# A nanobody against a cyclophilin-like domain, swap by swap

The starting design was a 123-residue nanobody modelled against a cyclophilin TM1367-like domain-containing protein from Rhodospirillales.

Target sequence: MPKVKISVGRVALHVDLLDTPTAQAILAAVPFDSRATTWPGEVYFQAPVRAPLEGDALEVVQSGEIVFRSEGESIIIGYGPTPCSEGSEIRLAARANLWGRTSDDLTALSAVEAGDLVRVEAFDPA

Starting nanobody: QVQLQESGGGLVQAGGSLRLSCTASGRTKSIGRMGWFRQAPGKEREFVATVKWYEDNTDYADSVKGRFTISRDNAKNTVYLQMNSLKPEDTAVYYCAARLPGYRVREDEYDYWGQGTQVTVSS

Predicted structure:
């Protein structure tokens, strides 16, 4: 039910929050700014959030699954194969907590550059 | 997890050159960046150089720019530090470090560390 909007450079994503401890911590921390960085197939950025690794943390995500890496305190958006991937899968460098899902098209994230402005904020659809 | 092993340290006269190597093993595909740090006796560990693992993007501490060069060979899971024009002030234990994607902005932003290799520059 709760939603956030993630703006990364020129890309905006609407994320439906799951009912998880990580999602609750993120919702409590919005709004915040950050700066993007990149790794092949991923955009990630620090968030002012502490959350422990959850027992159902993922190593492989489906497109639209938004995760949080506890050790890096970073939100990660995988949009394509990474150096860890086999075939077309989106495989993370380490297990991360799933906290939200988006149905928005993620292919535009390939244009994001390191240093691009990030804004995460609550989203209240009309 | 990633394990790191440095080599190539030793004793060298001022003005000389030395090449350090660091070999990674384990989940090496997960590396985002590799770096070199150094710690002289009684001082805090300081940044020396870094390189992205999958891009040609490097950065250096001001004190080593123009003298040190970081490079990588992904096929060998190895990063190198070519140190030229060495000065006694470069004397330190040199540490290799690796970082996964997603990091904090601090001295300890690297996830894995080697045990270090001693470099001693005599005058």

All structures and binding effects here were computed, not measured. Numbering runs sequentially along each chain, without an antibody scheme.

The nanobody's binding loops converged on target W39: I31 in CDR1 hydrogen-bonded to it through the backbone, while Y54 in CDR2 and P101 in CDR3 rested against it. Binder R27 and D111 formed salt bridges with target E59 and R69, respectively.

## The loops around target W39

Following I31V/P101D, the nanobody was predicted to bind far less tightly than the starting design. P101 had nestled against target W39, Y44 and A93, and the mutant could not be placed reliably. Burying a charge there was plausibly costly, though I31V may have contributed.

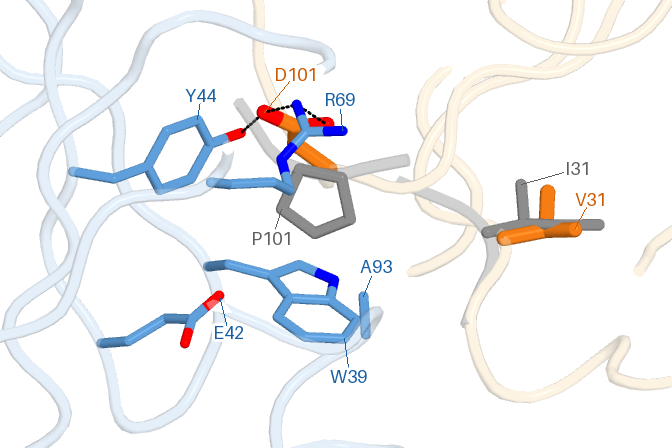
P101D and I31V near target W39, Y44 and A93, with old side chains in gray, new ones in orange and target residues in blue. The close-ups each come from a single predicted structure, whose polar contacts are dashed; only those that persist from model to model count as bonds in the text.

With S30A/G32A included, the binder was expected to outbind the starting design. A30 kept serine's contact with target A93, while A32 brushed target Y44 as well as W39. Binder Y103 also gained a backbone hydrogen bond with target G72. Small nonpolar side chains may suit this patch, and both swaps were carried forward.

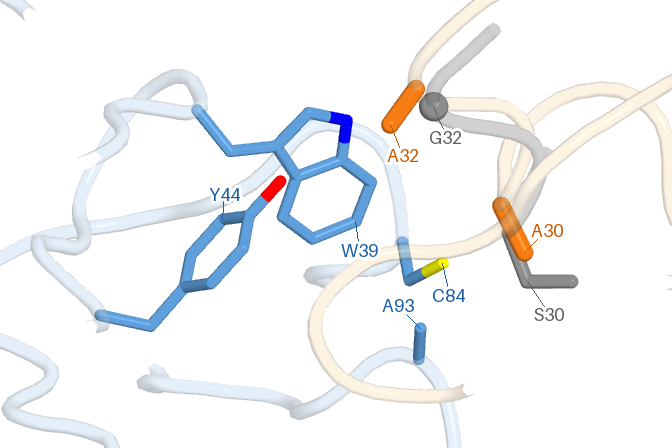
S30A and G32A beside target W39, Y44, C84 and A93.

Carrying K29I/Y54L, the modelled complex appeared far less stable than the best design so far. K29 had leaned on target P83, and Y54 on W39, P40 and P83, but now no dependable pose emerged. Aromatic rings stack well against tryptophan and proline, making the lost tyrosine a reasonable suspect.

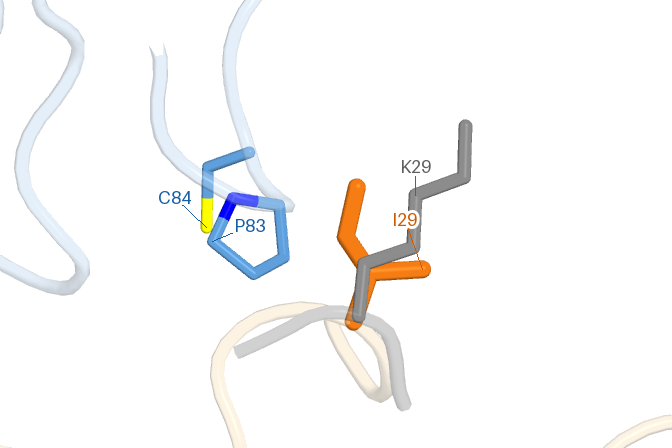
K29I next to target P83 and C84.

## CDR3 near target E71, and the CDR1 loop

Y103M/E107R was predicted to enhance affinity, and both swaps were kept. Y103's backbone bond to target G72 gave way to M103 lying against target E71, while position 107 made no lasting contact before or after. Flexible methionine may have fitted better, or the added positive charge may have suited this acidic region.

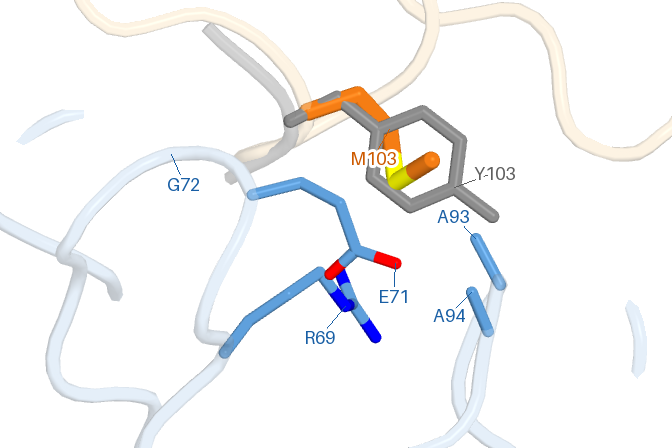
Y103M among target R69, E71 and G72.

Once A30I/A32H/K52D/M103G was introduced, binding was expected to fall sharply relative to the best design so far. I30 settled against target C84 and A93, and H32 hydrogen-bonded to target T38 and Y44. However, D52 lost lysine's hydrogen bond to target T38, and G103 traded methionine's packing for glancing contacts. New contacts evidently did not guarantee a better design.

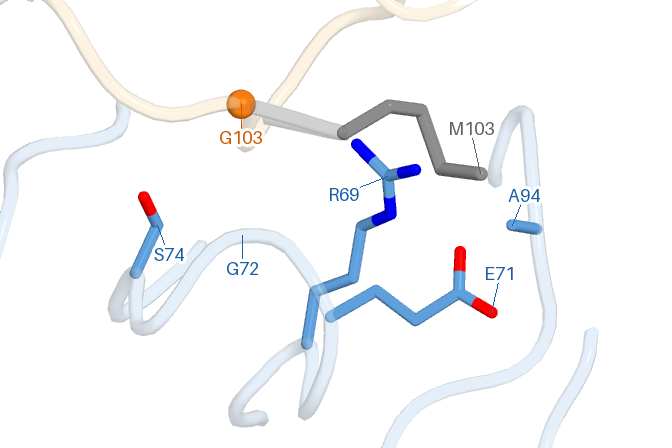
M103G near target R69, E71, G72 and S74.

Following I31N/R33E/M34V/E109D, the nanobody was predicted to bind more tightly, and it became the best design so far. N31 preserved the backbone hydrogen bond to target W39, and the other swapped positions had no persistent target contact.

The differences lay elsewhere. Binder R27 gained a hydrogen bond to the backbone of target L92, binder A30 closed onto target A93, and binder E55 replaced K52 as the partner of target T38, although binder G102 lost a backbone bond to target G72. The swaps may have acted indirectly by repositioning the loops.

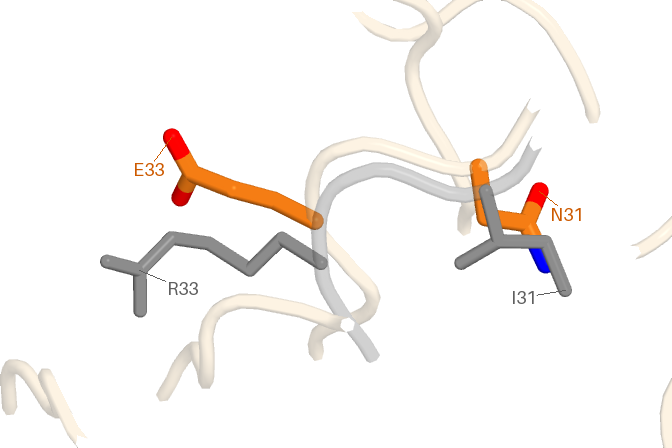
I31N and R33E, with no target residue close enough to be drawn.

## CDR2 and CDR3, from target P83 to E73

With E55P/P101S/R104T/R106S in place, the binder was expected to fall far short of the best design so far. P55 could not keep glutamate's hydrogen bond to target T38, T104 gave up arginine's salt bridge to target E73, and S106 lost a faint touch on target Q46. S101 and T104 found hydrogen bonds to target E42 and S74, respectively, but binder R27 and A30 lost their hold around target L92 and A93.

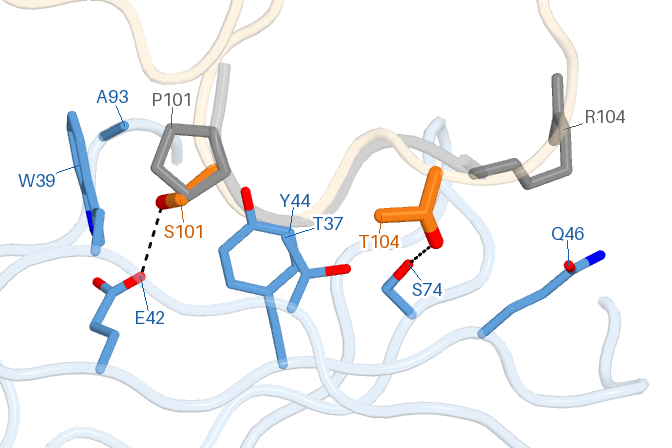
P101S and R104T with target W39, E42, Y44 and S74.

Carrying Y54R/R104Y, the computed complex looked much less stable than the best design so far. No trustworthy pose remained to show what replaced Y54's packing or R104's bonds to target E71, G72 and E73. Arginine may be a poor match for the nonpolar surface under position 54, though its effect was not isolated.

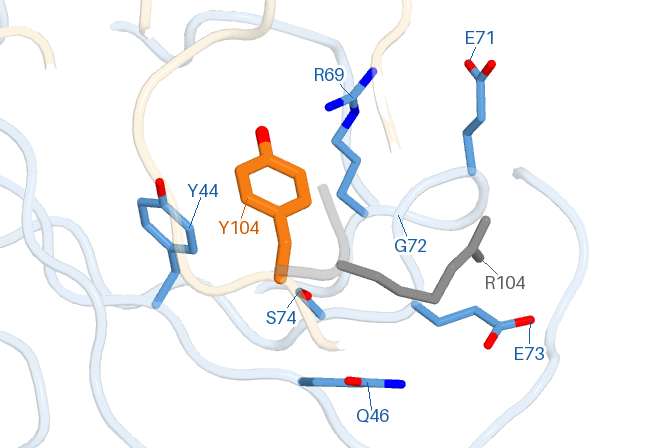
R104Y laid onto the earlier design's pose, near target Q46, E71, G72 and E73.

K29M/Y54V/L100Q/G102Y was predicted to reduce affinity greatly, and its placement on the target was uncertain. K29 and Y54 had both touched target P83, L100 had grazed target R69, and G102's backbone had hydrogen-bonded to target S74. Shrinking the aromatic residue or crowding the glycine site could each explain the result.

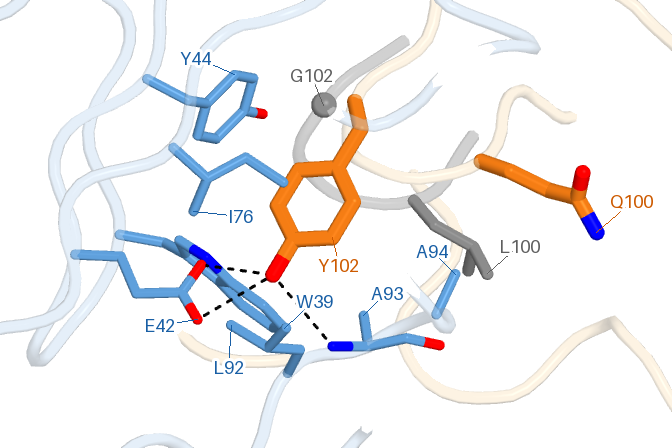
G102Y and L100Q with target W39, Y44, A93 and A94.

Once L100G/V105L was made, binding was expected to decrease relative to the best design so far. G100 only skimmed target R69, and position 105 shifted from target T37 to Q46. Binder R27, A30 and R104 lost interactions with target L92, A93 and E71, respectively, perhaps because glycine loosened CDR3 and changed how the nanobody sat.

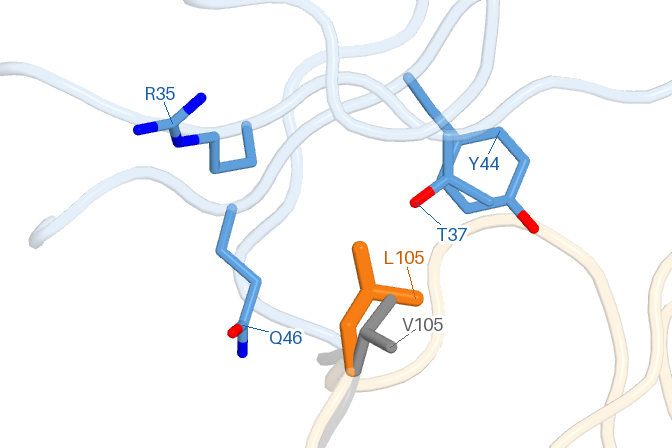
V105L near target T37, Y44 and Q46.

Following R104N/V105L, the nanobody was predicted to bind about as tightly as the best design so far, which stayed in place. L105 kept valine's contact with target T37. N104 still touched target Q46 but lost arginine's hydrogen bonds and its salt bridge to target E73. That elaborate network was apparently dispensable, at least alongside L105.

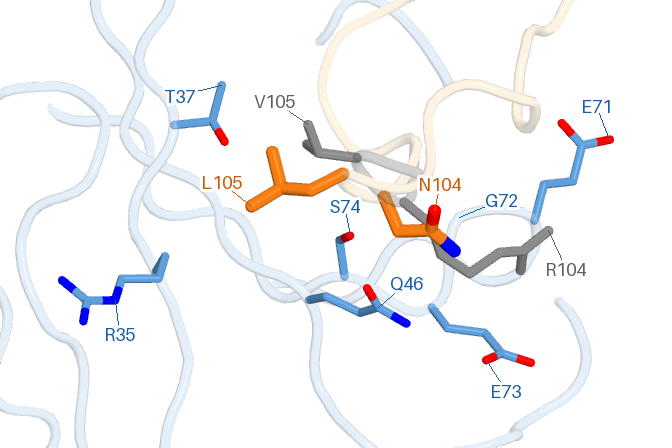
R104N and V105L with target T37, Q46 and E73.

## The aromatic patch and its edges

With P101I/M103N included, the binder was expected to trail the best design so far by a wide margin. P101 had fitted against target W39, Y44 and A93, with a backbone bond to R69, while M103 had rested on target G72. The mutant had no convincing pose, possibly because proline's compact, rigid ring had helped shape the loop.

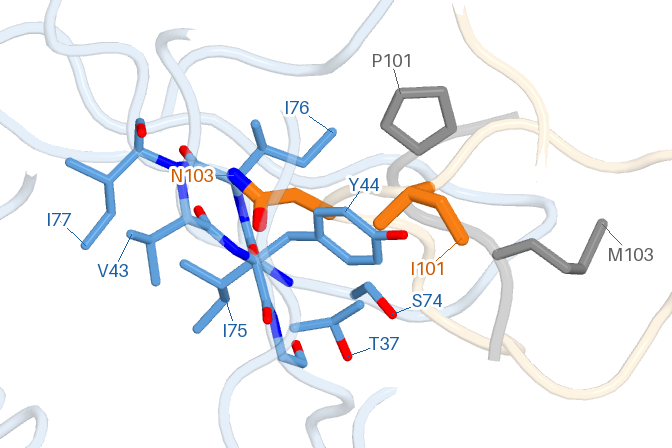
M103N and P101I laid onto the earlier design's pose, near target Y44, S74 and I76.

Carrying N31W/Y54F, the modelled complex appeared far less stable than the best design so far. Local contacts did not explain this: W31 kept the backbone bond to target W39, and F54 still covered target W39, P40 and P83. Binder R27 and A30, however, lost their contacts around target L92 and A93. Bulky tryptophan may have displaced CDR1, or tyrosine's hydroxyl may have mattered.

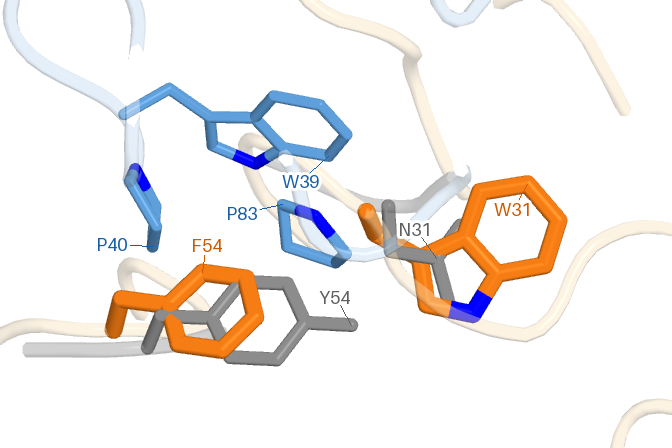
Y54F and N31W beside target W39, P40 and P83.

Y54V/G102N was computed to be a strongly affinity-reducing change, and it yielded no credible binding arrangement. Valine removed the ring that had lain against target W39, P40 and P83, while asparagine added a side chain where glycine's backbone had reached target S74. Either could have been responsible.

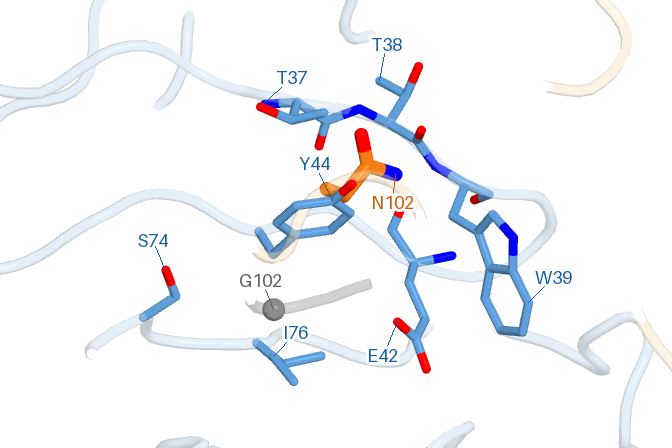
G102N laid onto the earlier design's pose, near target W39, E42, Y44 and S74.

Once L100I/R104Y was introduced, binding was expected to weaken relative to the best design so far. I100 sat more firmly against target R69 and A93, and binder R27 gained a salt bridge to target E59, but Y104 replaced arginine's network with only light touches. Since asparagine had been tolerated there, the missing salt bridge to target E73 was probably not the whole explanation.

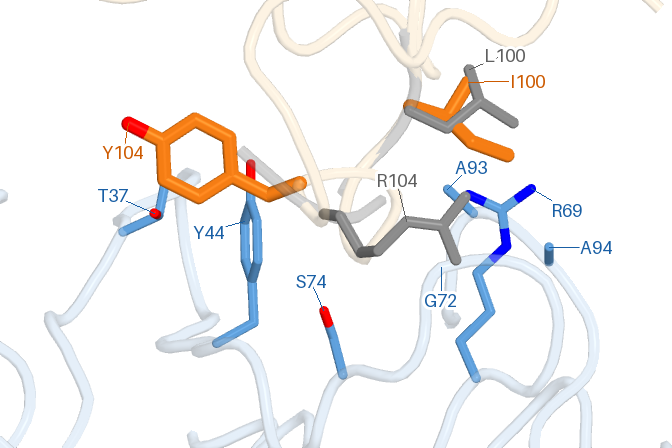
R104Y and L100I with target Y44, R69, G72 and A93.

## The whole interface

The best design overall carried S30A/I31N/G32A/R33E/M34V/Y103M/E107R/E109D. It was predicted to bind far better than the starting design, with a confidently modelled interface.

Final nanobody: QVQLQESGGGLVQAGGSLRLSCTASGRTKANAEVGWFRQAPGKEREFVATVKWYEDNTDYADSVKGRFTISRDNAKNTVYLQMNSLKPEDTAVYYCAARLPGMRVRRDDYDYWGQGTQVTVSS

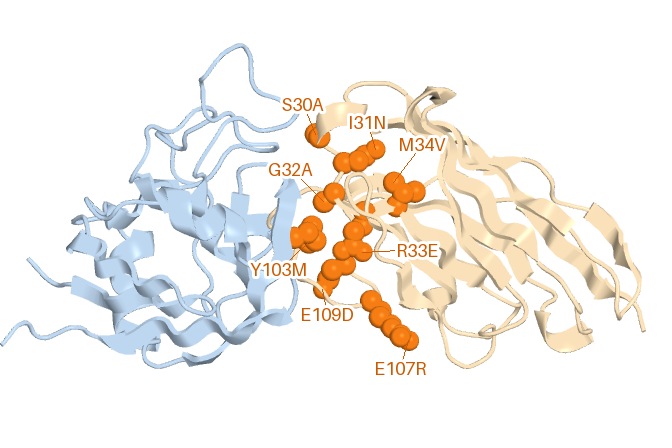
The whole final complex, with the target in pale blue, the binder in pale orange and side chains that differ from the start as orange spheres.

The predictions favor a binder that surrounds target W39 with a tyrosine at position 54 and a compact proline at 101, followed by glycine at 102. Every mutant that altered one of these fared far worse, although always in company with other swaps.

In CDR1, they favor alanines at 30 and 32, a backbone hydrogen bond from 31, lysine at 29 against target P83, and arginine at 27 reaching the backbone of target L92 and A93. Around the edges, the favored binder offers E55 to target T38, a flexible M103 to target G72 and an acidic D111 to target R69. Binder positions 104 and 105 look more forgiving, accepting asparagine and leucine together.

The predictions argue against charge at binder position 101, loss of the ring at 54, and bulk at 102 or large aromatic rings at 31 and 32. They also discourage swaps that loosen CDR1 from the target, even when new contacts form elsewhere.